User: I have a target, Competence protein J (ComJ) from Pseudomonadota, possibly just one domain of it, and a 70-residue minibinder as a starting design.
Target sequence: MLANFLMTVLYTQITVATPPGPIPALLWTDDHVAQGFAWSPGFVSFGIPDHDGDVRVSVLRDVAFGIDAGTLWAVQTPIKVVGPGIEVGTVGYEHAVAVPPGHYNLVFEARHPEAGEVEEVAYAVRLHFIETSSPTFAILKTGEDVTAERVLSETAEIIRDRLGSG
Starting binder: MSRNENLTREERRERKERKRQEFLEFVLEVIEKFLEQGDPDGAERFLASIGQFLLKDEFDAFLELIREAR

Here is the predicted structure of the unmutated complex.
Amino acid sequence: MLANFLMTVLYTQITVATPPGPIPALLWTDDHVAQGFAWSPGFVSFGIPDHDGDVRVSVLRDVAFGIDAGTLWAVQTPIKVVGPGIEVGTVGYEHAVAVPPGHYNLVFEARHPEAGEVEEVAYAVRLHFIETSSPTFAILKTGEDVTAERVLSETAEIIRDRLGSG
Amino acid sequence: MSRNENLTREERRERKERKRQEFLEFVLEVIEKFLEQGDPDGAERFLASIGQFLLKDEFDAFLELIREAR
Repeated sequence: MLANFLMTVLYTQITVATPPGPIPALLWTDDHVAQGFAWSPGFVSFGIPDHDGDVRVSVLRDVAFGIDAGTLWAVQTPIKVVGPGIEVGTVGYEHAVAVPPGHYNLVFEARHPEAGEVEEVAYAVRLHFIETSSPTFAILKTGEDVTAERVLSETAEIIRDRLGSG
Repeated sequence: MSRNENLTREERRERKERKRQEFLEFVLEVIEKFLEQGDPDGAERFLASIGQFLLKDEFDAFLELIREAR
């Protein structure tokens, strides 16, 4: 386990960024909503259903990922770690996590809170880093808000690029 | 106890739609305030700062509103 912390999620998004460089803001389409993420190289935002309370976040480095009976939904994106690690966040907040440089499948897995978790926690989220020479996009399990059975749109538009023609 | 845990599927959908409408009304109010002050550049900077919480169609509609007011 690389990290475990509580996060107050704002605007129903949990983000993973790989410094260095500016963190882009991404434009979501209906396709991104249905697949549960908007992605660009070095930055991904995952959707999480509207909820009250906090989210328990665990960051894991795994050899493989498997769906089990507790998995509510799960989606996978590529991620390349080039520096000392990643930042897990939401609007205006980032939690630095050391992750070895490399190419990964990043799996966002949502679960109910574990038995014995504090009452105000709505979800347990596991971010699995699985090293691979061939990172891919996938919908591993659909859920309430992740309704697409396959990835519909890999790369999201960056807001500043849309504004830049001005 | 989380309100989402005690709600039916239809009640969760309705709550989500209400929150979304409130957010869009807030965004419009702020944009209109910038435009009333003659500051469309400020309106665009605001839109950029929260655009990641909009769908592309909504973002484009607000952007067009700002650009028509220039």
How does the binder sit before anything is replaced?

Advisor: It has three helices, and each meets a different kind of surface. On helix 1, binder Arg12, Arg15, Lys16 and Lys19 form salt bridges with acidic target residues: Glu144, Asp50 with Asp52, Asp145, and Asp50 again. Binder Phe23 and Phe53 pack on the target's Tyr11, and Phe53 also reaches Gln13 and Val91. Around the start of helix 3, binder Leu55 packs on the target's Trp28, while Phe59 sits on Leu27, Ile159 and Leu163. Binder Asp60 pairs with the target's Arg162. Binder Lys56 pairs with Glu157 but has Arg162, a like charge, close by. Keep in mind that both the structures and the verdicts on binding here are computed from models, not measured.

User: Take Q52G with F59A, on helices 2 and 3. Is complex formation favoured or disfavoured?

Advisor: Complex formation is predicted to be strongly disfavoured, so the template stays as it was. In the template, the backbone of binder Gln52 hydrogen-bonds to the target's Gln13 and its side chain packs on Ala25, while Phe59 covers Leu27, Ile159 and Leu163. The mutant has no reliably predicted placement, so its new contacts can't be read. A likely reason is lost bulk, since both replacements shrink side chains that pack on the target. The pair can't be separated.

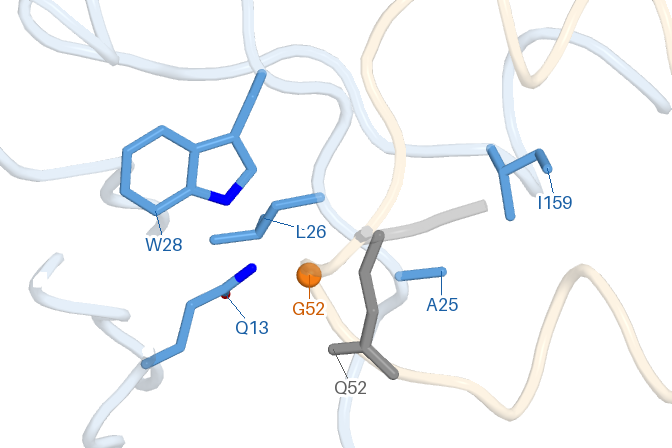
Q52G, with the old side chain in gray, the new residue in orange and target residues Gln13, Ala25, Leu26, Trp28 and Ile159 in blue. Throughout, dashed lines are the polar contacts of just the one model drawn; the discussion ignores those that don't recur across predictions.

User: Judge N4Y with R9P, one in the leading loop and one early in helix 1. Does binding to the target drop?

Advisor: No, predicted binding climbs, and this mutant becomes the template. Binder Asn4 only packs on the target's His51. Tyr4 packs on both Asp50 and His51, and its backbone hydrogen-bonds to Asp52. Residue 9 has no steady target contact before or after. The larger aromatic ring probably helps by covering more surface, though R9P could contribute in ways the contacts don't show.

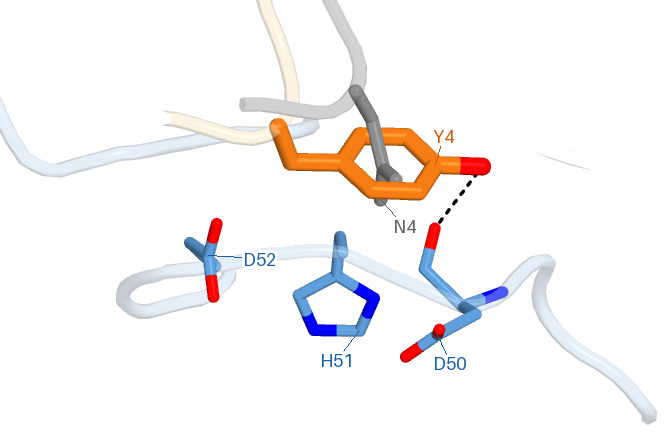
N4Y beside target residues Asp50, His51 and Asp52.

User: If I try K16Y and K19H on helix 1 of that template, what should I anticipate?

Advisor: A decline in predicted binding, so Lys16 and Lys19 stay. Binder Lys16 gives up its salt bridge with the target's Asp145, and Tyr16 packs on Asp50 instead. At position 19, a salt bridge with Asp50 becomes a hydrogen bond from His19. Binder Tyr4 also loses its packing on Asp50 and its backbone bond to Asp52. The inference is about charge: this patch of the target is acidic, and the mutant offers it less positive charge.

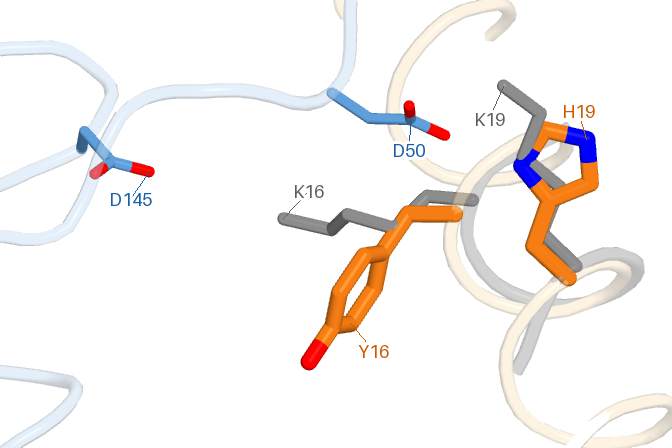
K16Y and K19H beside target residues Asp50 and Asp145.

User: Next, F53L and L55P, at the end of helix 2 and in the loop after it. Favoured or disfavoured?

Advisor: Complex formation is predicted to be strongly disfavoured, and the template is kept. Binder Phe53 packs on the target's Tyr11 and Val91, and Leu55 packs on Trp28. The mutant can't be placed with confidence, so only the old contacts are informative. Both replacements trim greasy side chains that lie on greasy target residues, which probably costs packing, but the shares of the two are unknown.

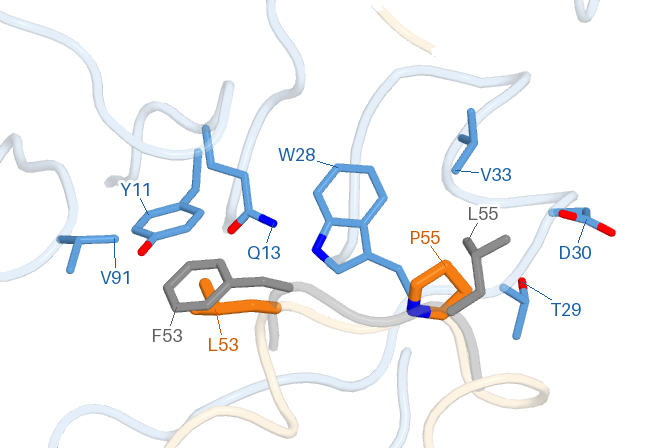
F53L and L55P, laid onto the earlier design's pose, with target residues Tyr11, Gln13, Trp28, Thr29, Asp30, Val33 and Val91.

User: Judge Y4R with K56W. Does binding drop?

Advisor: Yes, it is predicted to drop, and by a lot, so Tyr4 and Lys56 remain. Binder Arg4 does gain a salt bridge with the target's Asp52, but Tyr4's contacts with Asp50 and His51 go. Trp56 packs on Leu27, Thr29 and Arg162 and keeps the backbone bond to Trp28, yet loses Lys56's salt bridge with Glu157. One lost ion pair and one gained don't explain so large a fall, and the contacts offer no fuller answer.

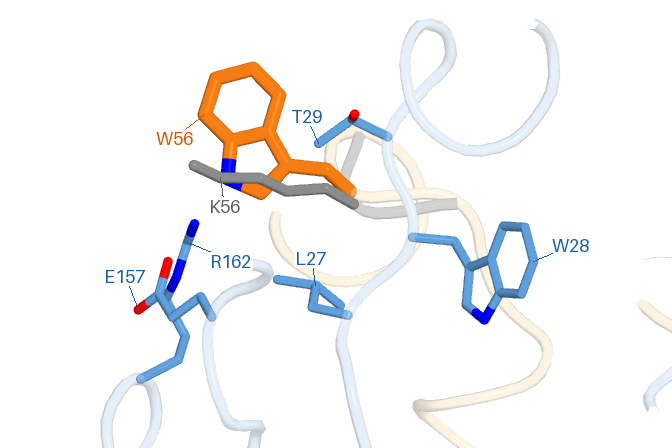
K56W beside target residues Leu27, Trp28, Thr29, Glu157 and Arg162.

User: What outcome would you anticipate for K16N with L54W?

Advisor: A steep decline in predicted binding; the template is unchanged. Binder Lys16 has its salt bridge with the target's Asp145, which neutral Asn16 can't form. Leu54, in the loop between helices 2 and 3, makes only slight contact with Trp28, and a much larger Trp54 may not fit there. The modelled position of this mutant is too uncertain to test either idea.

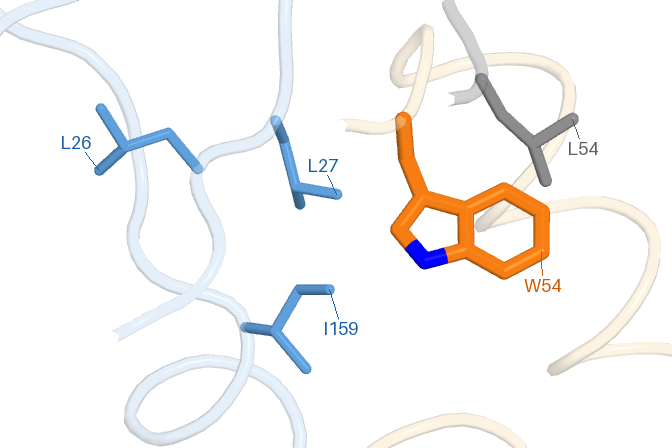
L54W beside target residues Leu26, Leu27 and Ile159.

User: And F53R with F59L, on helices 2 and 3?

Advisor: Complex formation is predicted to be strongly disfavoured, so both phenylalanines stay. Binder Phe53 lies against the target's Tyr11 and Val91, and Phe59 against Leu27, Ile159, Arg162 and Leu163. No trustworthy arrangement emerges for the mutant. Putting a charged arginine where a greasy ring was packed is the likelier problem, but F59L also removes a ring, and the two come together.

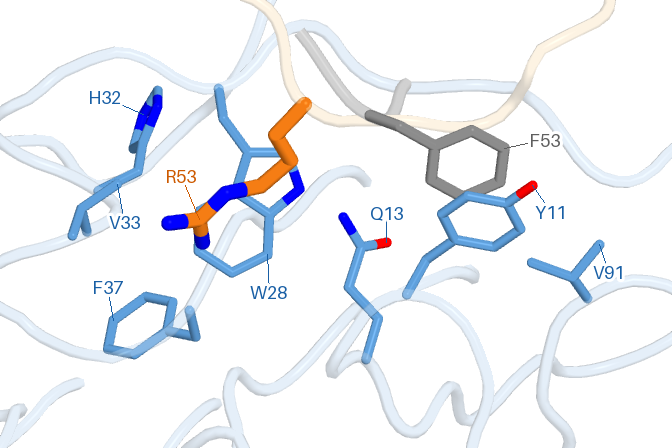
F53R, laid onto the earlier design's pose, with target residues Tyr11, Gln13, Trp28, His32, Val33, Phe37 and Val91.

User: Judge Y4H with R15N. Does binding drop?

Advisor: Yes, predicted binding drops, and the template holds its place. Binder Arg15 has salt bridges with the target's Asp50 and Asp52; Asn15 has no steady contact at all. His4 only grazes Asp52, where Tyr4 packs on Asp50 and His51. Binder Lys19 also loses its packing on Asp50. Losing a positive charge beside two aspartates is a plausible cause, with the weaker contact at position 4 perhaps adding to it.

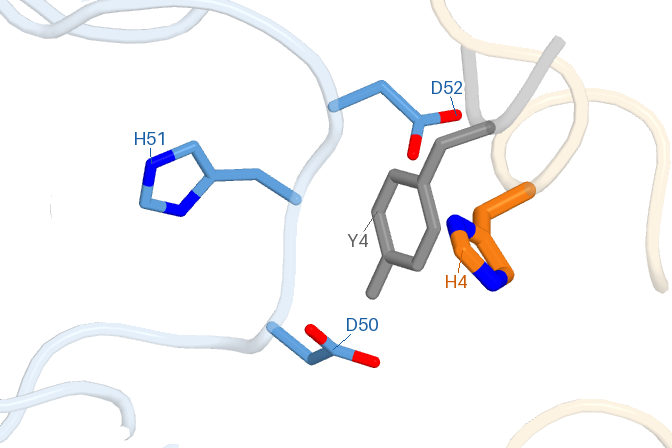
Y4H beside target residues Asp50, His51 and Asp52.

User: If I try R12Q and F59G, what then?

Advisor: A large decline is predicted, and neither replacement is kept. In this template binder Arg12 only skims the target's Glu144, while Phe59 packs on Leu27, Ile159, Arg162 and Leu163. Glycine has no side chain to fill that space, so F59G is the likelier culprit. That remains an inference, because the mutant's pose is unreliable and the replacements aren't tested apart.

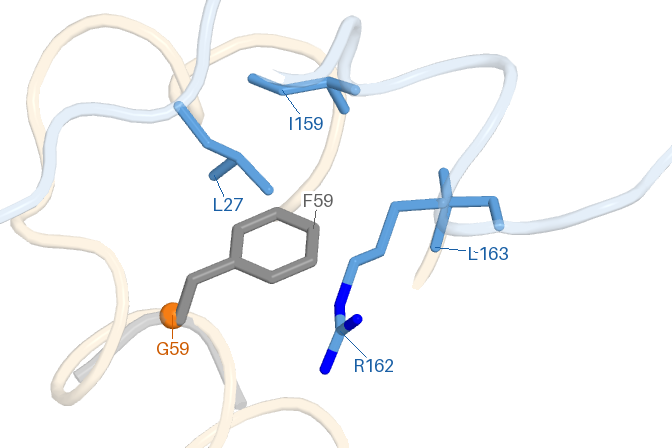
F59G, laid onto the earlier design's pose, with target residues Leu27, Ile159, Arg162 and Leu163.

User: Now a triple: E5D in the leading loop, K19R on helix 1 and K56E on helix 3. Favoured or disfavoured?

Advisor: Complex formation is predicted to be favoured, and all three replacements enter the template. Binder Arg19 bridges both Asp50 and Asp52 of the target, where Lys19 reaches only Asp50. Glu56 now pairs with the target's Arg162 and packs on Leu27, Thr29 and Arg162, though it sits near like-charged Glu157. Residue 5 touches nothing steadily either way. Tyr4 swaps its earlier contacts for packing on Glu120, and Arg15 gains a side-chain hydrogen bond to Asp50's backbone. Better charge matching at 19 and 56 is the probable reason, with credit shared.

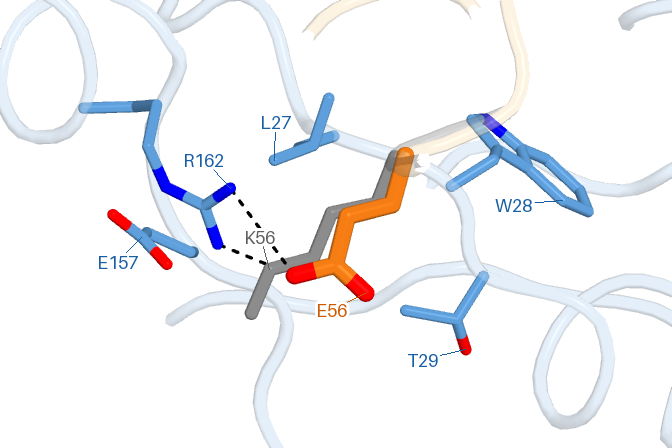
K56E beside target residues Leu27, Trp28, Thr29, Glu157 and Arg162.

User: On this new template, judge Y4H with E44R. Does binding drop?

Advisor: No, it is predicted to hold about steady, so the template isn't replaced. Binder Tyr4 packs on the target's Asp52, Gly53 and Glu120; His4 packs on Asp52, Glu120 and Ala122, and its side chain hydrogen-bonds to Glu119's backbone. On helix 2, Glu44 packs on Leu163, while Arg44 hardly meets it. The gain at 4 may offset the loss at 44, or neither may matter much.

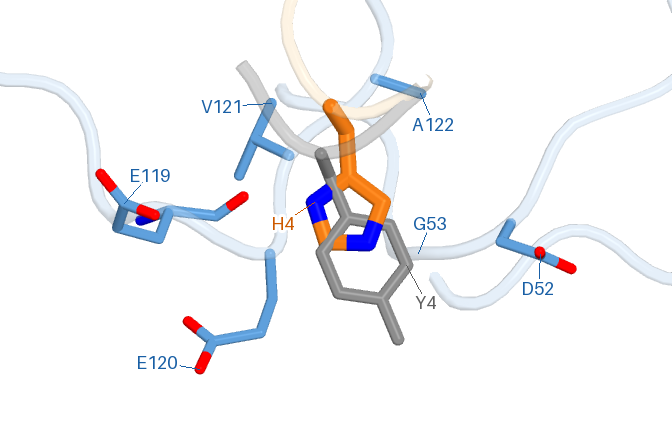
Y4H beside target residues Asp52, Gly53, Glu119, Glu120, Val121 and Ala122.

User: What would you anticipate for L55Y, E56Y and D60F together?

Advisor: A large decline in predicted binding; Leu55, Glu56 and Asp60 stay. The whole binder shifts on the target. Tyr55 packs on Val33 rather than Trp28, Tyr56 hydrogen-bonds to Arg162, and Phe60 packs on Leu27 and Arg162. What vanishes is both salt bridges with the target's Arg162, from Glu56 and Asp60. Losing two negative charges beside an arginine probably hurts, though three bulky aromatic replacements at once leave the blame unassigned.

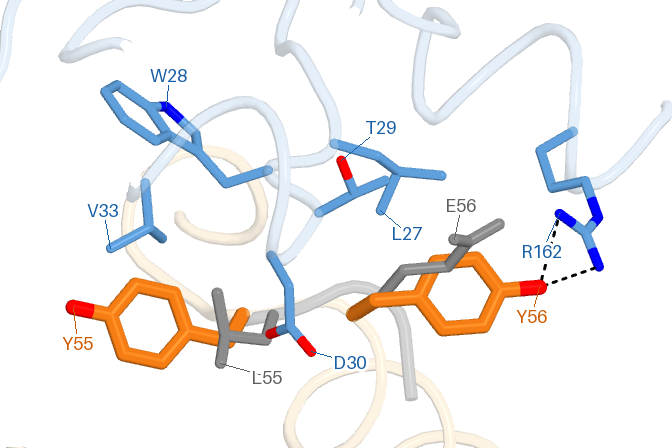
L55Y and E56Y beside target residues Leu27, Trp28, Thr29, Asp30, Val33 and Arg162.

User: Then F53N with R67Y, the second near the end of helix 3?

Advisor: Complex formation is predicted to be disfavoured, and the template carries on. Binder Phe53 packs on the target's Tyr11, Gln13 and Val91; Asn53 keeps only Tyr11. Arg67's side chain hydrogen-bonds to Leu163's backbone, and Tyr67 has no steady contact. Tyr4 also loses its packing on Asp52 and Glu120. A small polar side chain is probably a poor stand-in for the ring at 53, but the lost bond at 67 may count too.

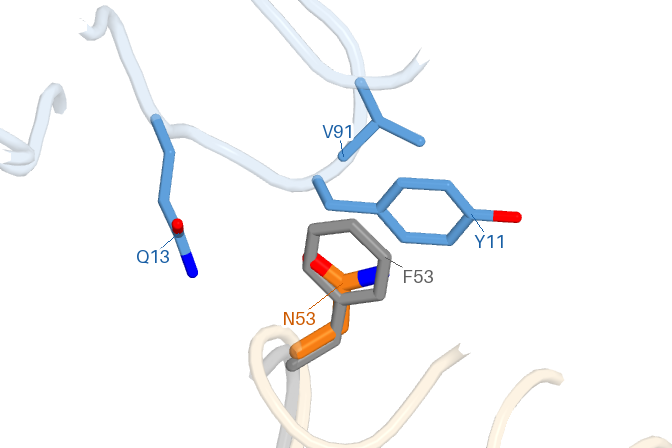
F53N beside target residues Tyr11, Gln13 and Val91.

User: Judge A48E on helix 2 with L55I in the loop. Does binding drop?

Advisor: No, predicted binding climbs, and Glu48 and Ile55 join the template. Binder Ala48 only brushes the target's Ile159 and Leu163, whereas Glu48 forms a salt bridge with Arg160 and packs on Leu163. Ile55 packs on Thr29 and Val33 instead of Trp28. The new ion pair and the changed greasy contact are both reasonable explanations, and this mutant doesn't separate them.

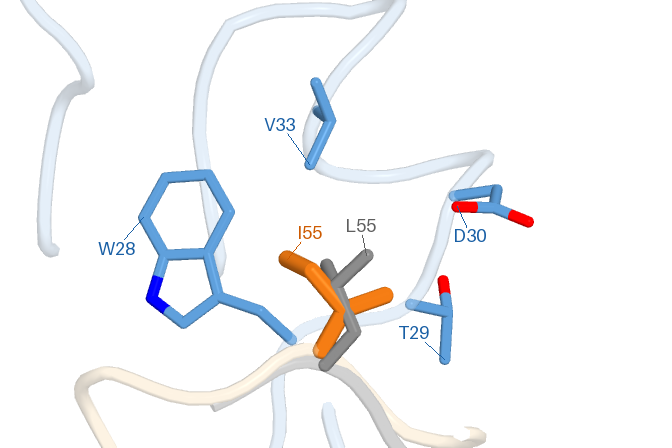
L55I beside target residues Trp28, Thr29, Asp30 and Val33.

User: If I try R19N and E44L on that template, what happens?

Advisor: A decline is predicted, so Arg19 and Glu44 remain. Asn19 loses every steady contact, including the salt bridges with the target's Asp50 and Asp52. Nearby, binder Arg15 loses its own bridge to Asp52 and Lys16 its packing on Asp50. Leu44 touches Leu163 less than Glu44 does. Removing positive charge from the acidic patch is the likely main cost.

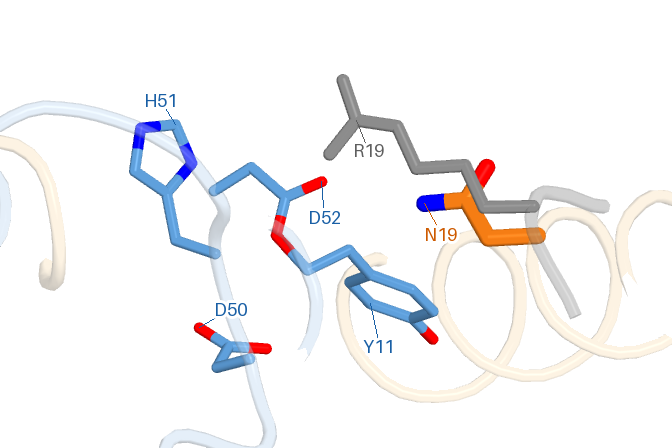
R19N beside target residues Tyr11, Asp50, His51 and Asp52.

User: And F23L with E48Q?

Advisor: Complex formation is predicted to be essentially unaffected, and the template stays. Binder Leu23 still packs on the target's Tyr11, as Phe23 does. Gln48 loses the salt bridge with Arg160 but keeps its packing on Leu163. Phe53 gives up its contact with Gln13. Both side chains keep their main greasy contact, which may be why little changes; the Arg160 bridge doesn't look decisive.

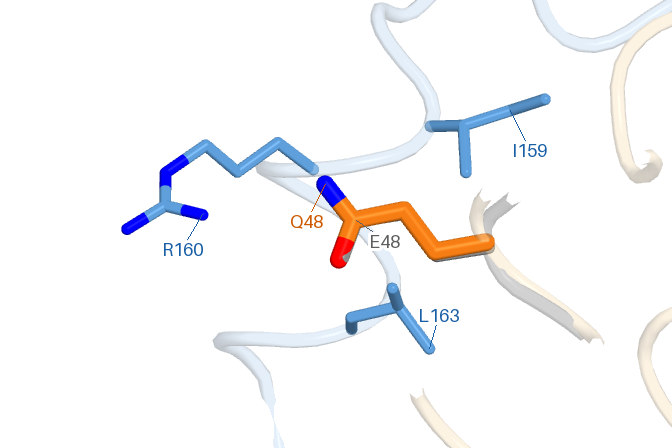
E48Q beside target residues Ile159, Arg160 and Leu163.

User: Judge R3Q with R19K. Does binding drop?

Advisor: Yes, predicted binding drops, and both arginines are kept. Lys19 holds its salt bridge with the target's Asp50 but loses the one with Asp52. Arg3 barely meets Pro113, and Gln3 has no steady contact. Arg15 also stops packing on His51. The missing bridge to Asp52 is the clearest loss, though R3Q removes a positive charge as well.

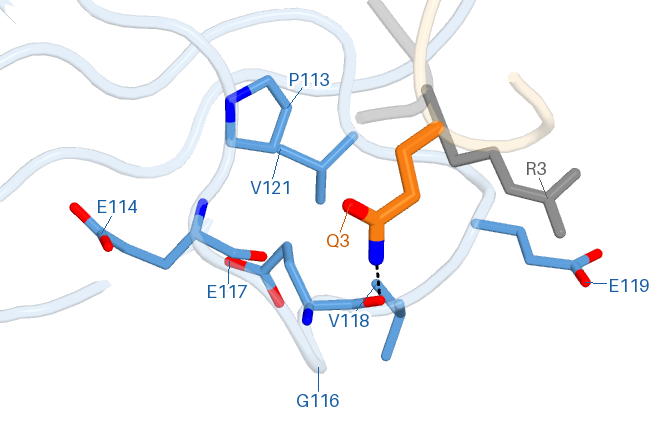
R3Q beside target residues Pro113, Glu114, Gly116, Glu117, Val118, Glu119 and Val121.

User: What do you anticipate for E48P with I55L?

Advisor: A decline in predicted binding, with Glu48 and Ile55 retained. Pro48 still packs on the target's Leu163 but has no charge for Arg160, and Leu55 goes back to packing on Trp28, away from Thr29 and Val33. Binder Glu44 loses Leu163 too. Proline generally suits a helix poorly, so E48P may disturb helix 2, but I55L could share the cost.

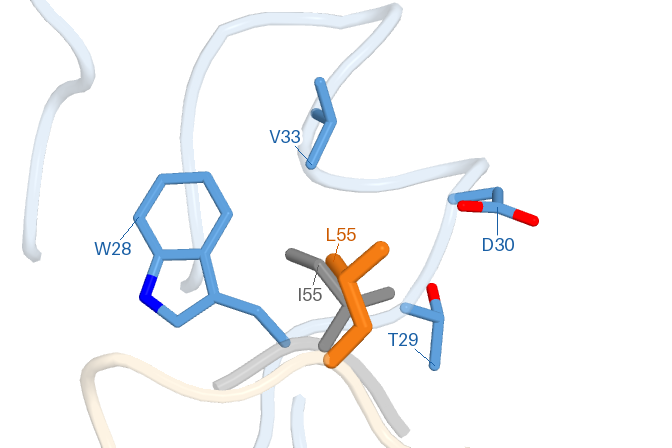
I55L beside target residues Trp28, Thr29, Asp30 and Val33.

User: And D5E, R19F and E56L together?

Advisor: Complex formation is predicted to be disfavoured, and the template is unchanged. Glu5 gains a hydrogen bond to the target's His112 and packs on Pro113. Against that, Phe19 packs on Tyr11 and His51 without Arg19's salt bridges to Asp50 and Asp52, and Leu56 keeps the backbone bond to Trp28 but not the bridge to Arg162. Swapping two charged partners for greasy side chains probably outweighs the gain at 5.

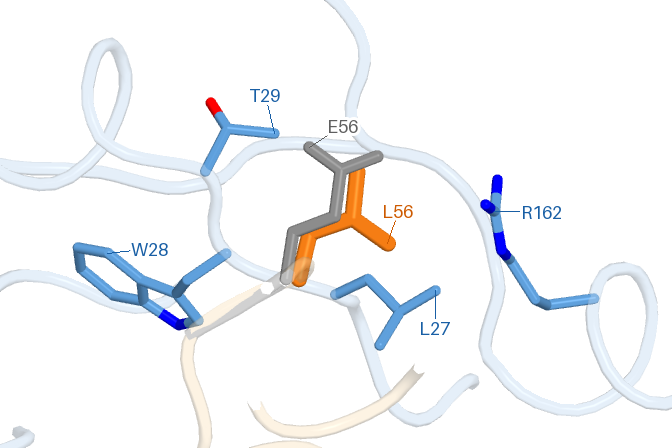
E56L beside target residues Leu27, Trp28, Thr29 and Arg162.

User: So which design comes out best overall?

Advisor: The mutant that brings in A48E and L55I, on top of N4Y, R9P, E5D, K19R and K56E. It is predicted to bind far better than the starting design, and its modelled interface is confident.
Best design: MSRYDNLTPEERRERKERRRQEFLEFVLEVIEKFLEQGDPDGAERFLESIGQFLIEDEFDAFLELIREAR

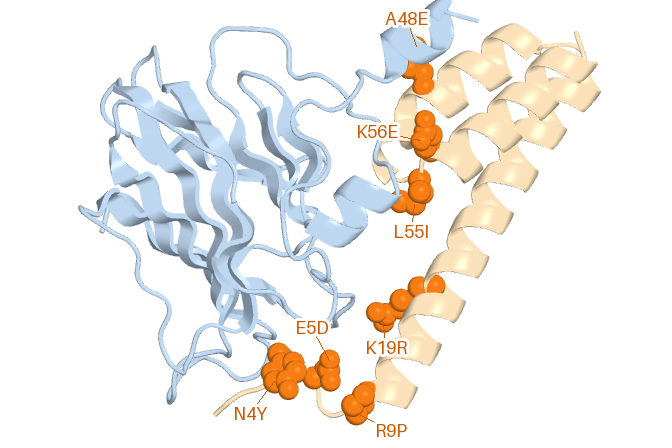
The whole final complex, target in pale blue and binder in pale orange, with the side chains that differ from the start as orange spheres.

User: What does this target want from a binder, then?

Advisor: The predictions favor matching each patch. Against the target's acidic Asp50, Asp52 and Asp145, they favor positive side chains at binder positions 15, 16 and 19. Arginine is the best choice seen at 19: lysine, asparagine and phenylalanine all come with a drop from the later templates, always alongside other replacements. Near the target's Arg162, they favor negative charge at 56 and 60, and bulky uncharged replacements there go with losses.

For the greasy surface, the predictions favor keeping phenylalanine at 53, against Tyr11 and Val91, and at 59, against Leu27, Ile159 and Leu163. Every smaller or polar replacement tried at either comes with a decline, though never alone. Position 55 seems to suit isoleucine, while proline and tyrosine there accompany large losses. Gln52 is best left in place, since the one mutant lacking it fares very badly.

Some positions look more forgiving. Leucine at 23 and glutamine at 48 are tolerated together, and histidine at 4 is tolerated beside E44R but not beside R15N. What to avoid, then, is stripping positive charge from helix 1, putting polar or small side chains at 53 or 59, and trading the acids facing Arg162 for greasy bulk.